Nanobody edits against a Euryhalocaulis DUF924 protein

The target is a DUF924 domain-containing protein from Euryhalocaulis, possibly a single domain of it, and its site is mostly helical.

Target sequence: MAAISASDLTSIAAFWRSAGPQAWFLSDPVFDAEIAIRFGDRILAAVTALQAGPHLGEDDAEAALGLCILMDQFPRNIYRGLALSWKHDPLALAAARRIVGANRDLEIEGPVRQFFYTPFMHAEDAETQAESVMLYAERLGDENNSRHARAHLNIIEKFGRFPTRNAVLGRALTGAERRWLAEEGYGAELNAA

Starting nanobody: QVQLQESGGGLVQAGGSLRLSCAASERTRRIDLMGWFRQAPGREREFLAQINRNGDSIYYAESVKDRTTISRDNAKNTVYLEMNNLNADDTGIYFCAAGKYDIDSGKFEPDYWGQGTQVTVSS

Predicted starting complex, target first:
């Protein structure tokens, strides 16, 4: 397995930009399969690099974008419905924190900037969720995305975790979580946010 | 199982408008979103528009947003698509879909599809 390179990361960012908002807003198994075929082995290469220390790609905005997409977004496309979707979220978040802390995200214009912030929105931690809501409001400014961030925060404030992951992760549901999954769900949280 | 039935397709003149309906057989909390897609011959299915259960969160594909309106009538469990200023590129089969938000992305995850209704734009 070849080591992850800055060129890999900028290629991933270019791929994601080319796919565009229609691909970002629709769940599509054909698109998921394309990601798996072209980039699937890059996730473990990036995990290896990040475990060794901060990655060179974090100093270049396009490569930093590619890193966040590779670590946070691509597992969700490739491993949809599986625990592997979330396995590397802590590494994705750590990288995103360094990138945002250096204001590297601000060098990227347009809606693709949101993908620096999805690692924050995906965290099962109230403090990180509060950071997510702030970043979406202040650095992205899109109301639809901000509504999604607030919905995620509300779920973590209610349960301390995302109940939708419980079955896959082997986590026993509380009574409140069971009722929420049966009667409300993410759509209800989004509508209320 | 939710069943979706499209209607309102047919032949439309270039420059004209279409108004499609999609009736859902039941309301269920397994449906957060309904939407419209289309497929031209030999092409991938294309997202057009989505609307949430309350009708207050709407998203359009960028390519059609200036001439397209999605709406719903919850009493009839029906979603509508109106598209103006049609041209030959709008010819295709138009599908209604229903499903949930994906919590990780906020994307529309279609679980149920109608059979589609043909729209043909003549010059």

Numbering is sequential along each chain, with no antibody scheme. The target site includes hydrophobic F25, L26, F162 and Y186, histidines H122, H148 and H152, and basic R76, R80 and R147. The starting binder engages mainly through CDR3. However believable they look, all structures and binding effects here are computed, not measured. Each design is built from and compared with the best so far, the incumbent.

The model estimates that G106->D leaves binding about unchanged. This CDR3 glycine has no steady contact, while aspartate hydrogen-bonds to target H122 and H152. Losses elsewhere, including binder D102's salt bridge to target R80, may cancel the gain. The start remains the incumbent.

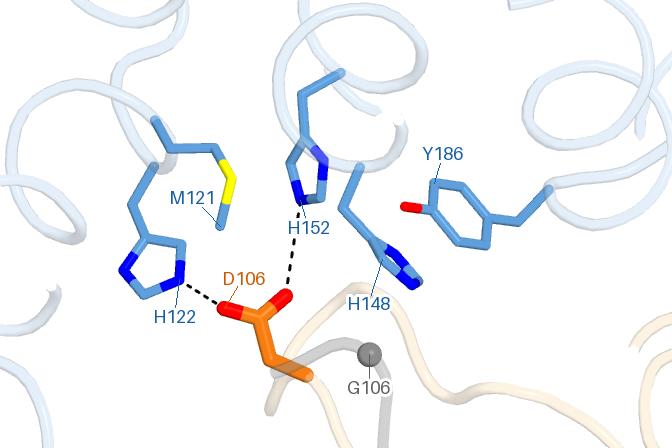
G106->D near target H122 and H152, with the old residue gray, the new orange and the target blue. Each close-up shows one of several predicted models, with close polar atoms joined by dashes; the text goes by what most predictions agree on, which may be fewer bonds.

Between the incumbent and Y101->W + S105->T + G106->D + P110->Y, the predicted better binder is the variant. In CDR3, W101 keeps target H148 and Y186 and trades L190 for F25. T105 reaches target R76 and R80, where serine had no steady partner. D106 again bonds to both histidines, and position 110 stays against target L26. Since D106 alone was neutral, the gain probably needs at least one companion edit. All four carry forward.

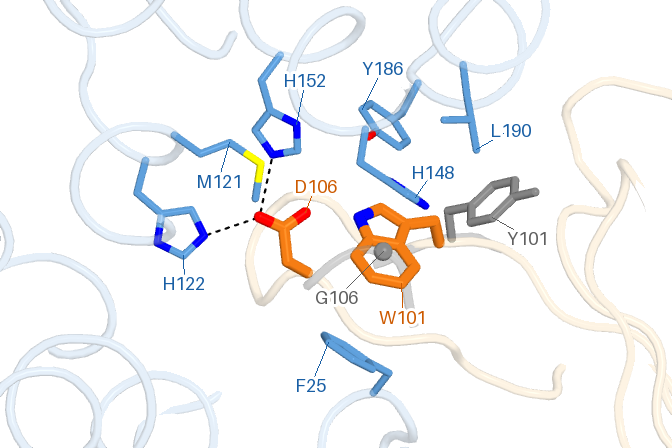
Y101->W and G106->D with target F25, H122, H148, H152 and Y186.

At a quick look, R29->S + I103->D + T105->D + F108->V seems to hurt predicted binding. CDR1 position 29 loses its bond to target E183, while D105 gains a salt bridge to target R80 and V108 keeps its backbone bonds. Position 103 loses target H152 and F162, so placing a charge in that partly aromatic pocket is a plausible culprit, though not isolated.

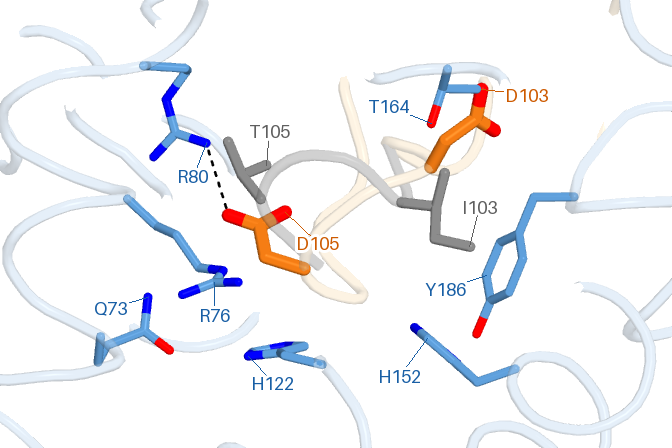
I103->D and T105->D with target R80, H152, T164 and Y186.

If I103->H is tested, it is expected to fall behind the incumbent. Like isoleucine, histidine sits against target H152, F162, T164 and Y186, and it adds a hydrogen bond to T164. Binder D106, however, loses its bond to target H152. The pocket seems to prefer a nonpolar occupant, perhaps because burying a polar ring costs more than the bond repays.

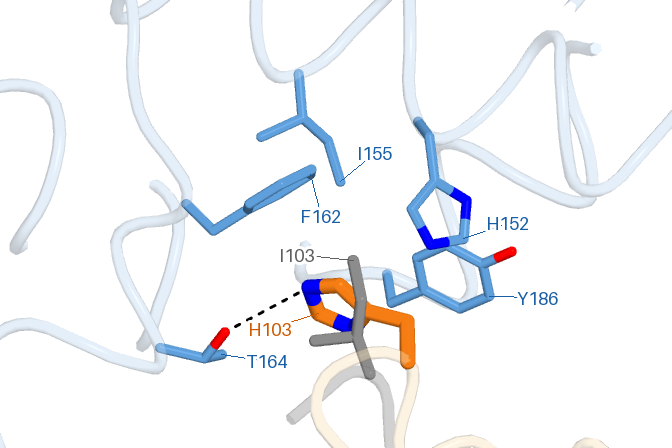
I103->H among target H152, F162, T164 and Y186.

D32->Y + N54->G + I103->P + D106->S is predicted to be affinity-reducing. In CDR1, Y32 gains target N144, H148 and L190, and in CDR2, G54 gives up only a faint contact. But P103 retains just target Y186 as a packing partner, and S106 bonds only to target H122. These CDR3 losses may outweigh the additions.

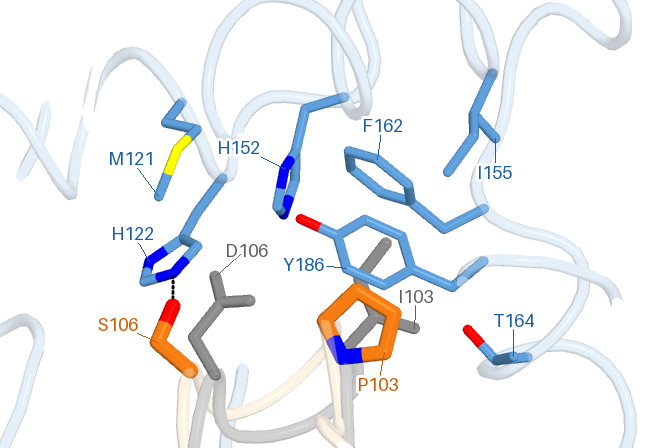
I103->P and D106->S with target H122, H152, F162 and Y186.

The model finds little change in binding with K107->V + F108->W. Valine trades lysine's hydrogen bonds to target W24 and Q73 for packing against S27 and R80. W108 preserves the backbone pairing with target F25 and S27, which may explain why different side chains can sit there. Neither edit is kept.

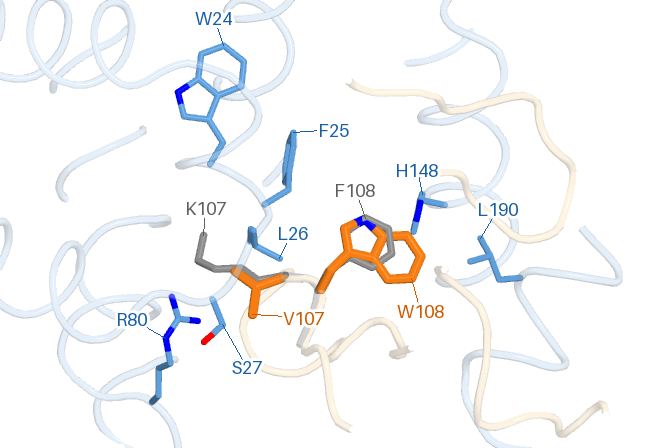
K107->V and F108->W with target W24, F25, S27 and R80.

Set against N52->K + T105->E, the incumbent is by far the better predicted binder. E105 stays beside target R80 but loses threonine's hydrogen bond to it and the packing against R76. In CDR2, K52 only grazes the target, and binder D56 loses its salt bridge to target R147. A positive charge near that arginine may be unwelcome, but either edit could be responsible.

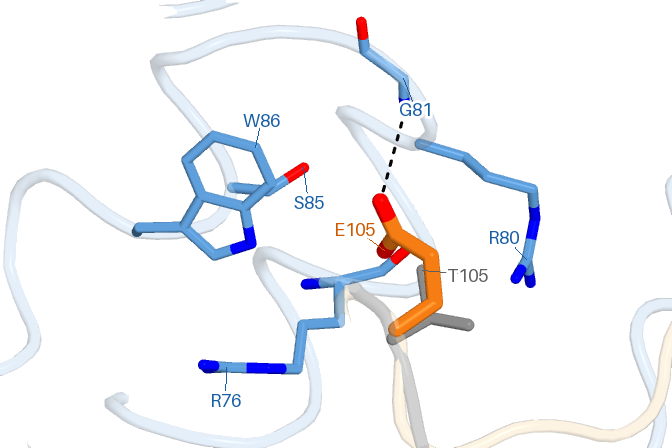
T105->E near target R76, R80 and G81.

On a quick reading, R29->N + N52->H + T105->W + E109->T seems to weaken modelled binding. The large W105 adds target G81, S85 and W86, and position 52 stays marginal. N29 loses the bond to target E183, and T109 cannot replace glutamate's salt bridge to target R80. The broader packing apparently fails to cover the combined cost.

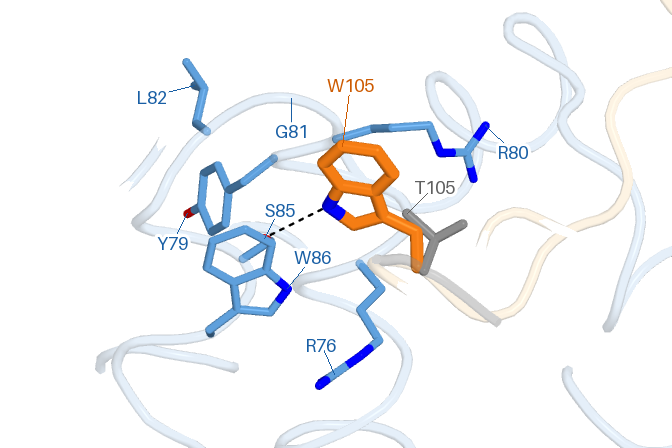
T105->W against target R76, R80, S85 and W86.

In a test, R29->M + D56->W + W101->N + D106->Y would be expected to trail the incumbent badly. The model cannot place this binder reliably, so its new contacts are unknown. The edits remove the partners of target E183 and R147, the aromatic ring against F25, H148 and Y186, and the acid between H122 and H152, plausibly too much at once.

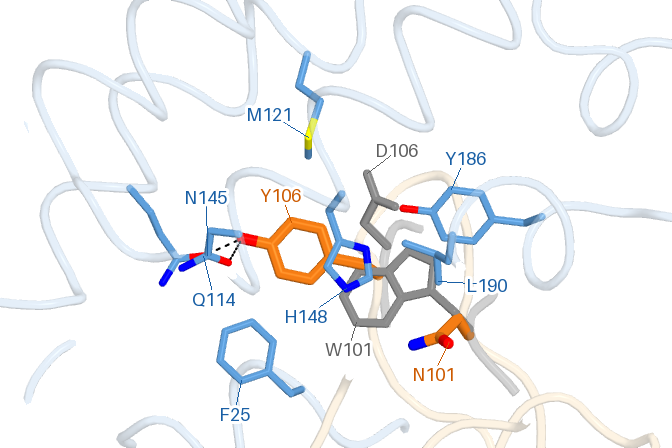
D106->Y and W101->N with target F25, M121, H148 and Y186.

The prediction for D32->Y alone is affinity-enhancing. Aspartate merely brushes target G187, whereas tyrosine's longer, hydroxyl-tipped side chain hydrogen-bonds to target N144 and H148 and lies against H148 and L190. Its companions in the earlier combination probably masked this benefit. This design becomes the incumbent.

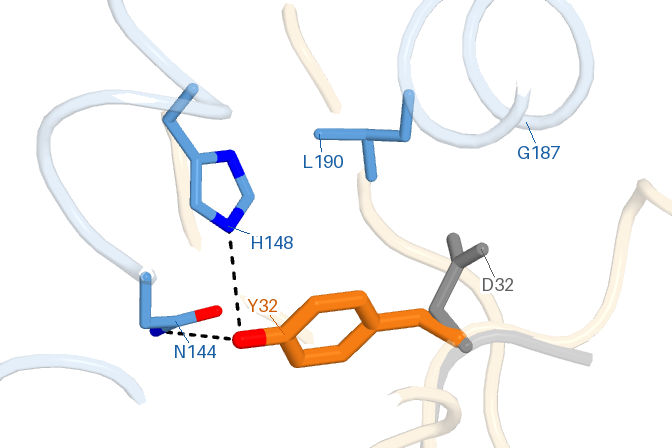
D32->Y with target N144, H148, G187 and L190.

By the model's estimate, Y32->H + D56->Q + T105->W + F108->I hardly changes binding. H32 swaps tyrosine's partners for target E184 and G187, and Q56 loses the salt bridge to target R147. W105 spreads toward target W86, while I108 keeps the backbone pairing. The whole binder shifts, and gains may balance losses. The incumbent stays.

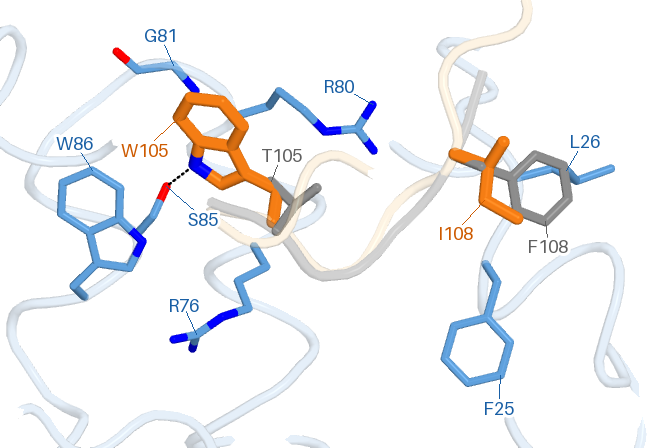
T105->W and F108->I with target F25, L26, R80 and W86.

Of the incumbent and R30->S + L33->V, the variant is predicted to bind better. Both edits lie in CDR1. Serine gives up arginine's bonds to the backbone of target L181 and A182 and only skims E184 and G187. Position 33 has no steady contact before or after, so the contacts do not explain the gain. Both edits carry forward.

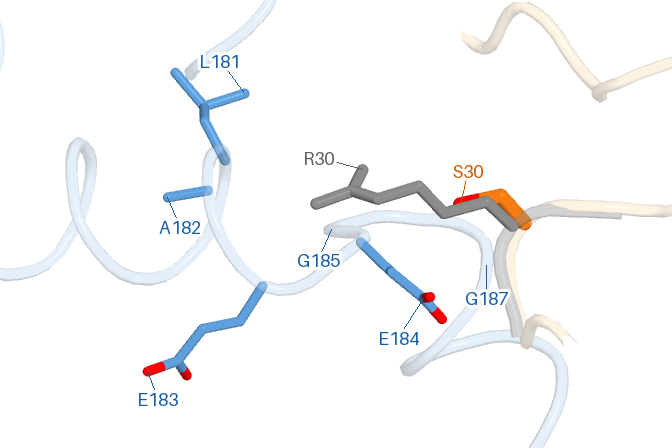
R30->S beside target L181, A182, E184 and G187.

At first glance, the reversal Y32->D seems neutral for predicted binding. Aspartate loses the bond to target N144 and the packing against H148, while binder F47 and Y59 pick up target L26 and F25, respectively. These may compensate, suggesting that tyrosine's value depends on the surrounding loop. The incumbent keeps Y32.

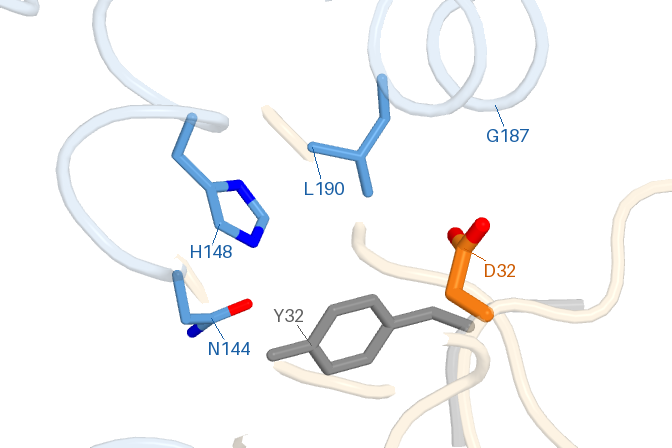
Y32->D near target N144, H148 and L190.

If R29->S is tested, it is expected to finish level with the incumbent. Arginine lies against target E184 and A188 and bonds to E184 through its backbone. Serine still hydrogen-bonds to E184, which may be enough. R29 stays.

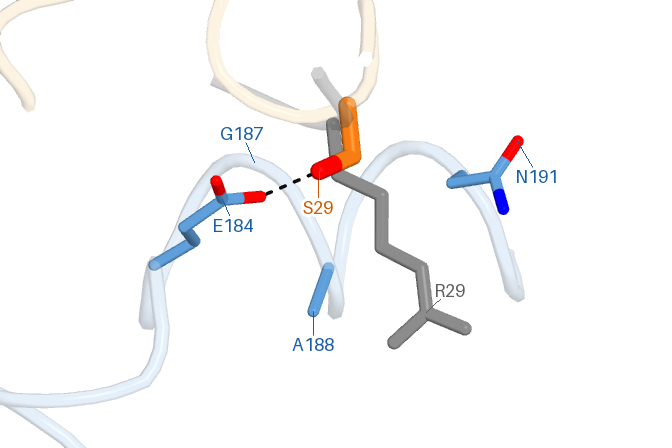
R29->S near target E184 and A188.

R53->P is predicted to be strongly affinity-reducing. This CDR2 position loses its hydrogen bond to target N191, and binder Y32 also lets go of target N144 and H148. Proline restricts the backbone and lacks an amide hydrogen, so it may disturb both its own loop and neighbouring CDR1.

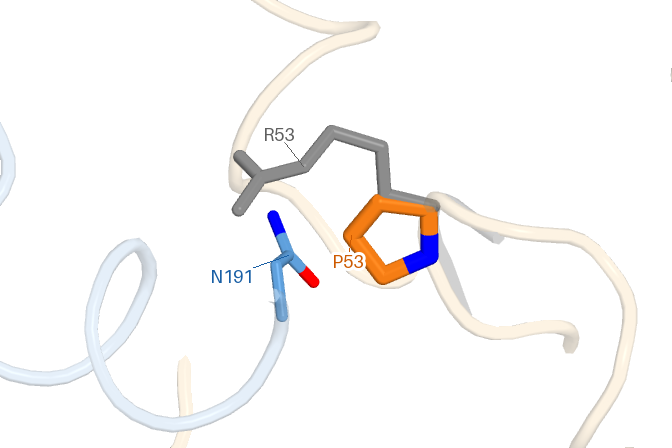
R53->P near target N191, with the old binder laid onto the new pose.

The model estimates that S30->R + W101->Y + D106->G + Y110->P greatly diminishes binding. All four restore starting residues. Y101 trades target F25 for L190, G106 loses both histidine bonds, P110 leaves target L26, and R30 finds no steady partner. The binder also shifts. The replaced residues appear to matter as a group, though their shares cannot be separated.

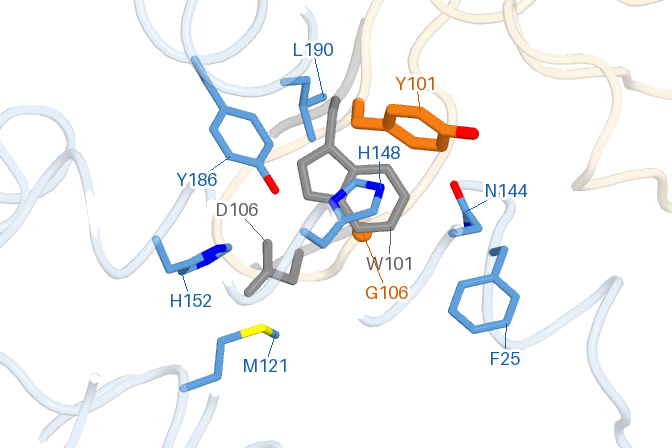
W101->Y and D106->G with target F25, H148, H152 and Y186.

Compared with R29->M + S30->N + N54->Q + K107->T, the incumbent is the better predicted binder. M29 loses target E184 and A188, and T107 exchanges bonds to target W24 and Q73 for one to R80. N30 remains marginal and Q54 stays against target R147. Binder Y32 also loses its contacts, so a disturbed CDR1 may contribute.

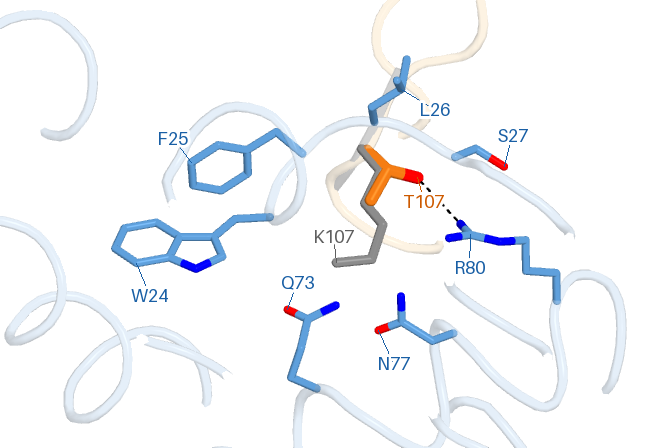
K107->T with target W24, F25, Q73 and R80.

A quick pass on R29->Y + E109->S suggests much weaker predicted binding. Position 109 only brushes target S27 either way, but Y29 loses target E184 and A188, and binder Y32 again disengages. The contacts point toward CDR1, although removing the charge at 109 could matter too. The incumbent stays.

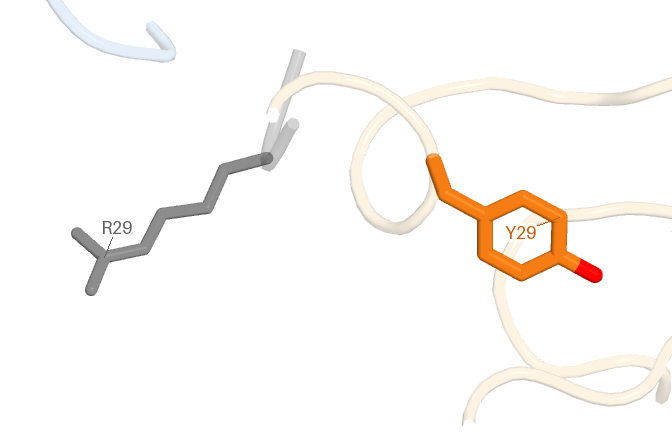
R29->Y, with the old binder laid onto the new pose and no target residue close enough to draw.

The best design overall is R30->S + D32->Y + L33->V + Y101->W + S105->T + G106->D + P110->Y. It is predicted to bind far better than the start, with a confidently modelled interface.

Final nanobody: QVQLQESGGGLVQAGGSLRLSCAASERTRSIYVMGWFRQAPGREREFLAQINRNGDSIYYAESVKDRTTISRDNAKNTVYLEMNNLNADDTGIYFCAAGKWDIDTDKFEYDYWGQGTQVTVSS

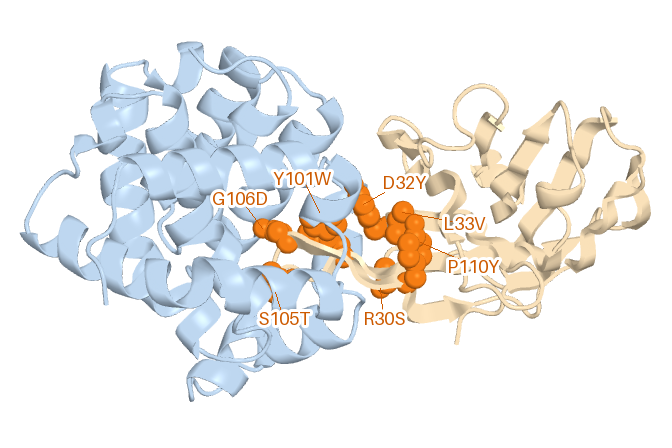
The final complex, with the target pale blue, the binder pale orange and side chains that differ from the start as orange spheres.

The predictions favor an interface carried by CDR3. It places nonpolar I103 in the target's H152, F162, T164 and Y186 pocket, D104 against target W86 and T164, and the backbone of 108 along target F25 and S27. Favored as a set are aromatic W101 against target F25, H148 and Y186, small T105 by R76, acidic D106 between H122 and H152, and aromatic Y110 on L26. Binder positions 107 and 108 allow some variation.

Around that core, the predictions favor keeping R53 for target N191, acidic D56 for target R147, and arginine or serine at 29 for target E184. Binder S30 and V33 are favored together, and Y32 in some backgrounds. The clearest things to avoid are histidine at 103 and proline at 53. Aspartate or proline at 103, lysine or histidine at 52, and methionine or tyrosine at 29 also look unfavorable, though only from combined edits.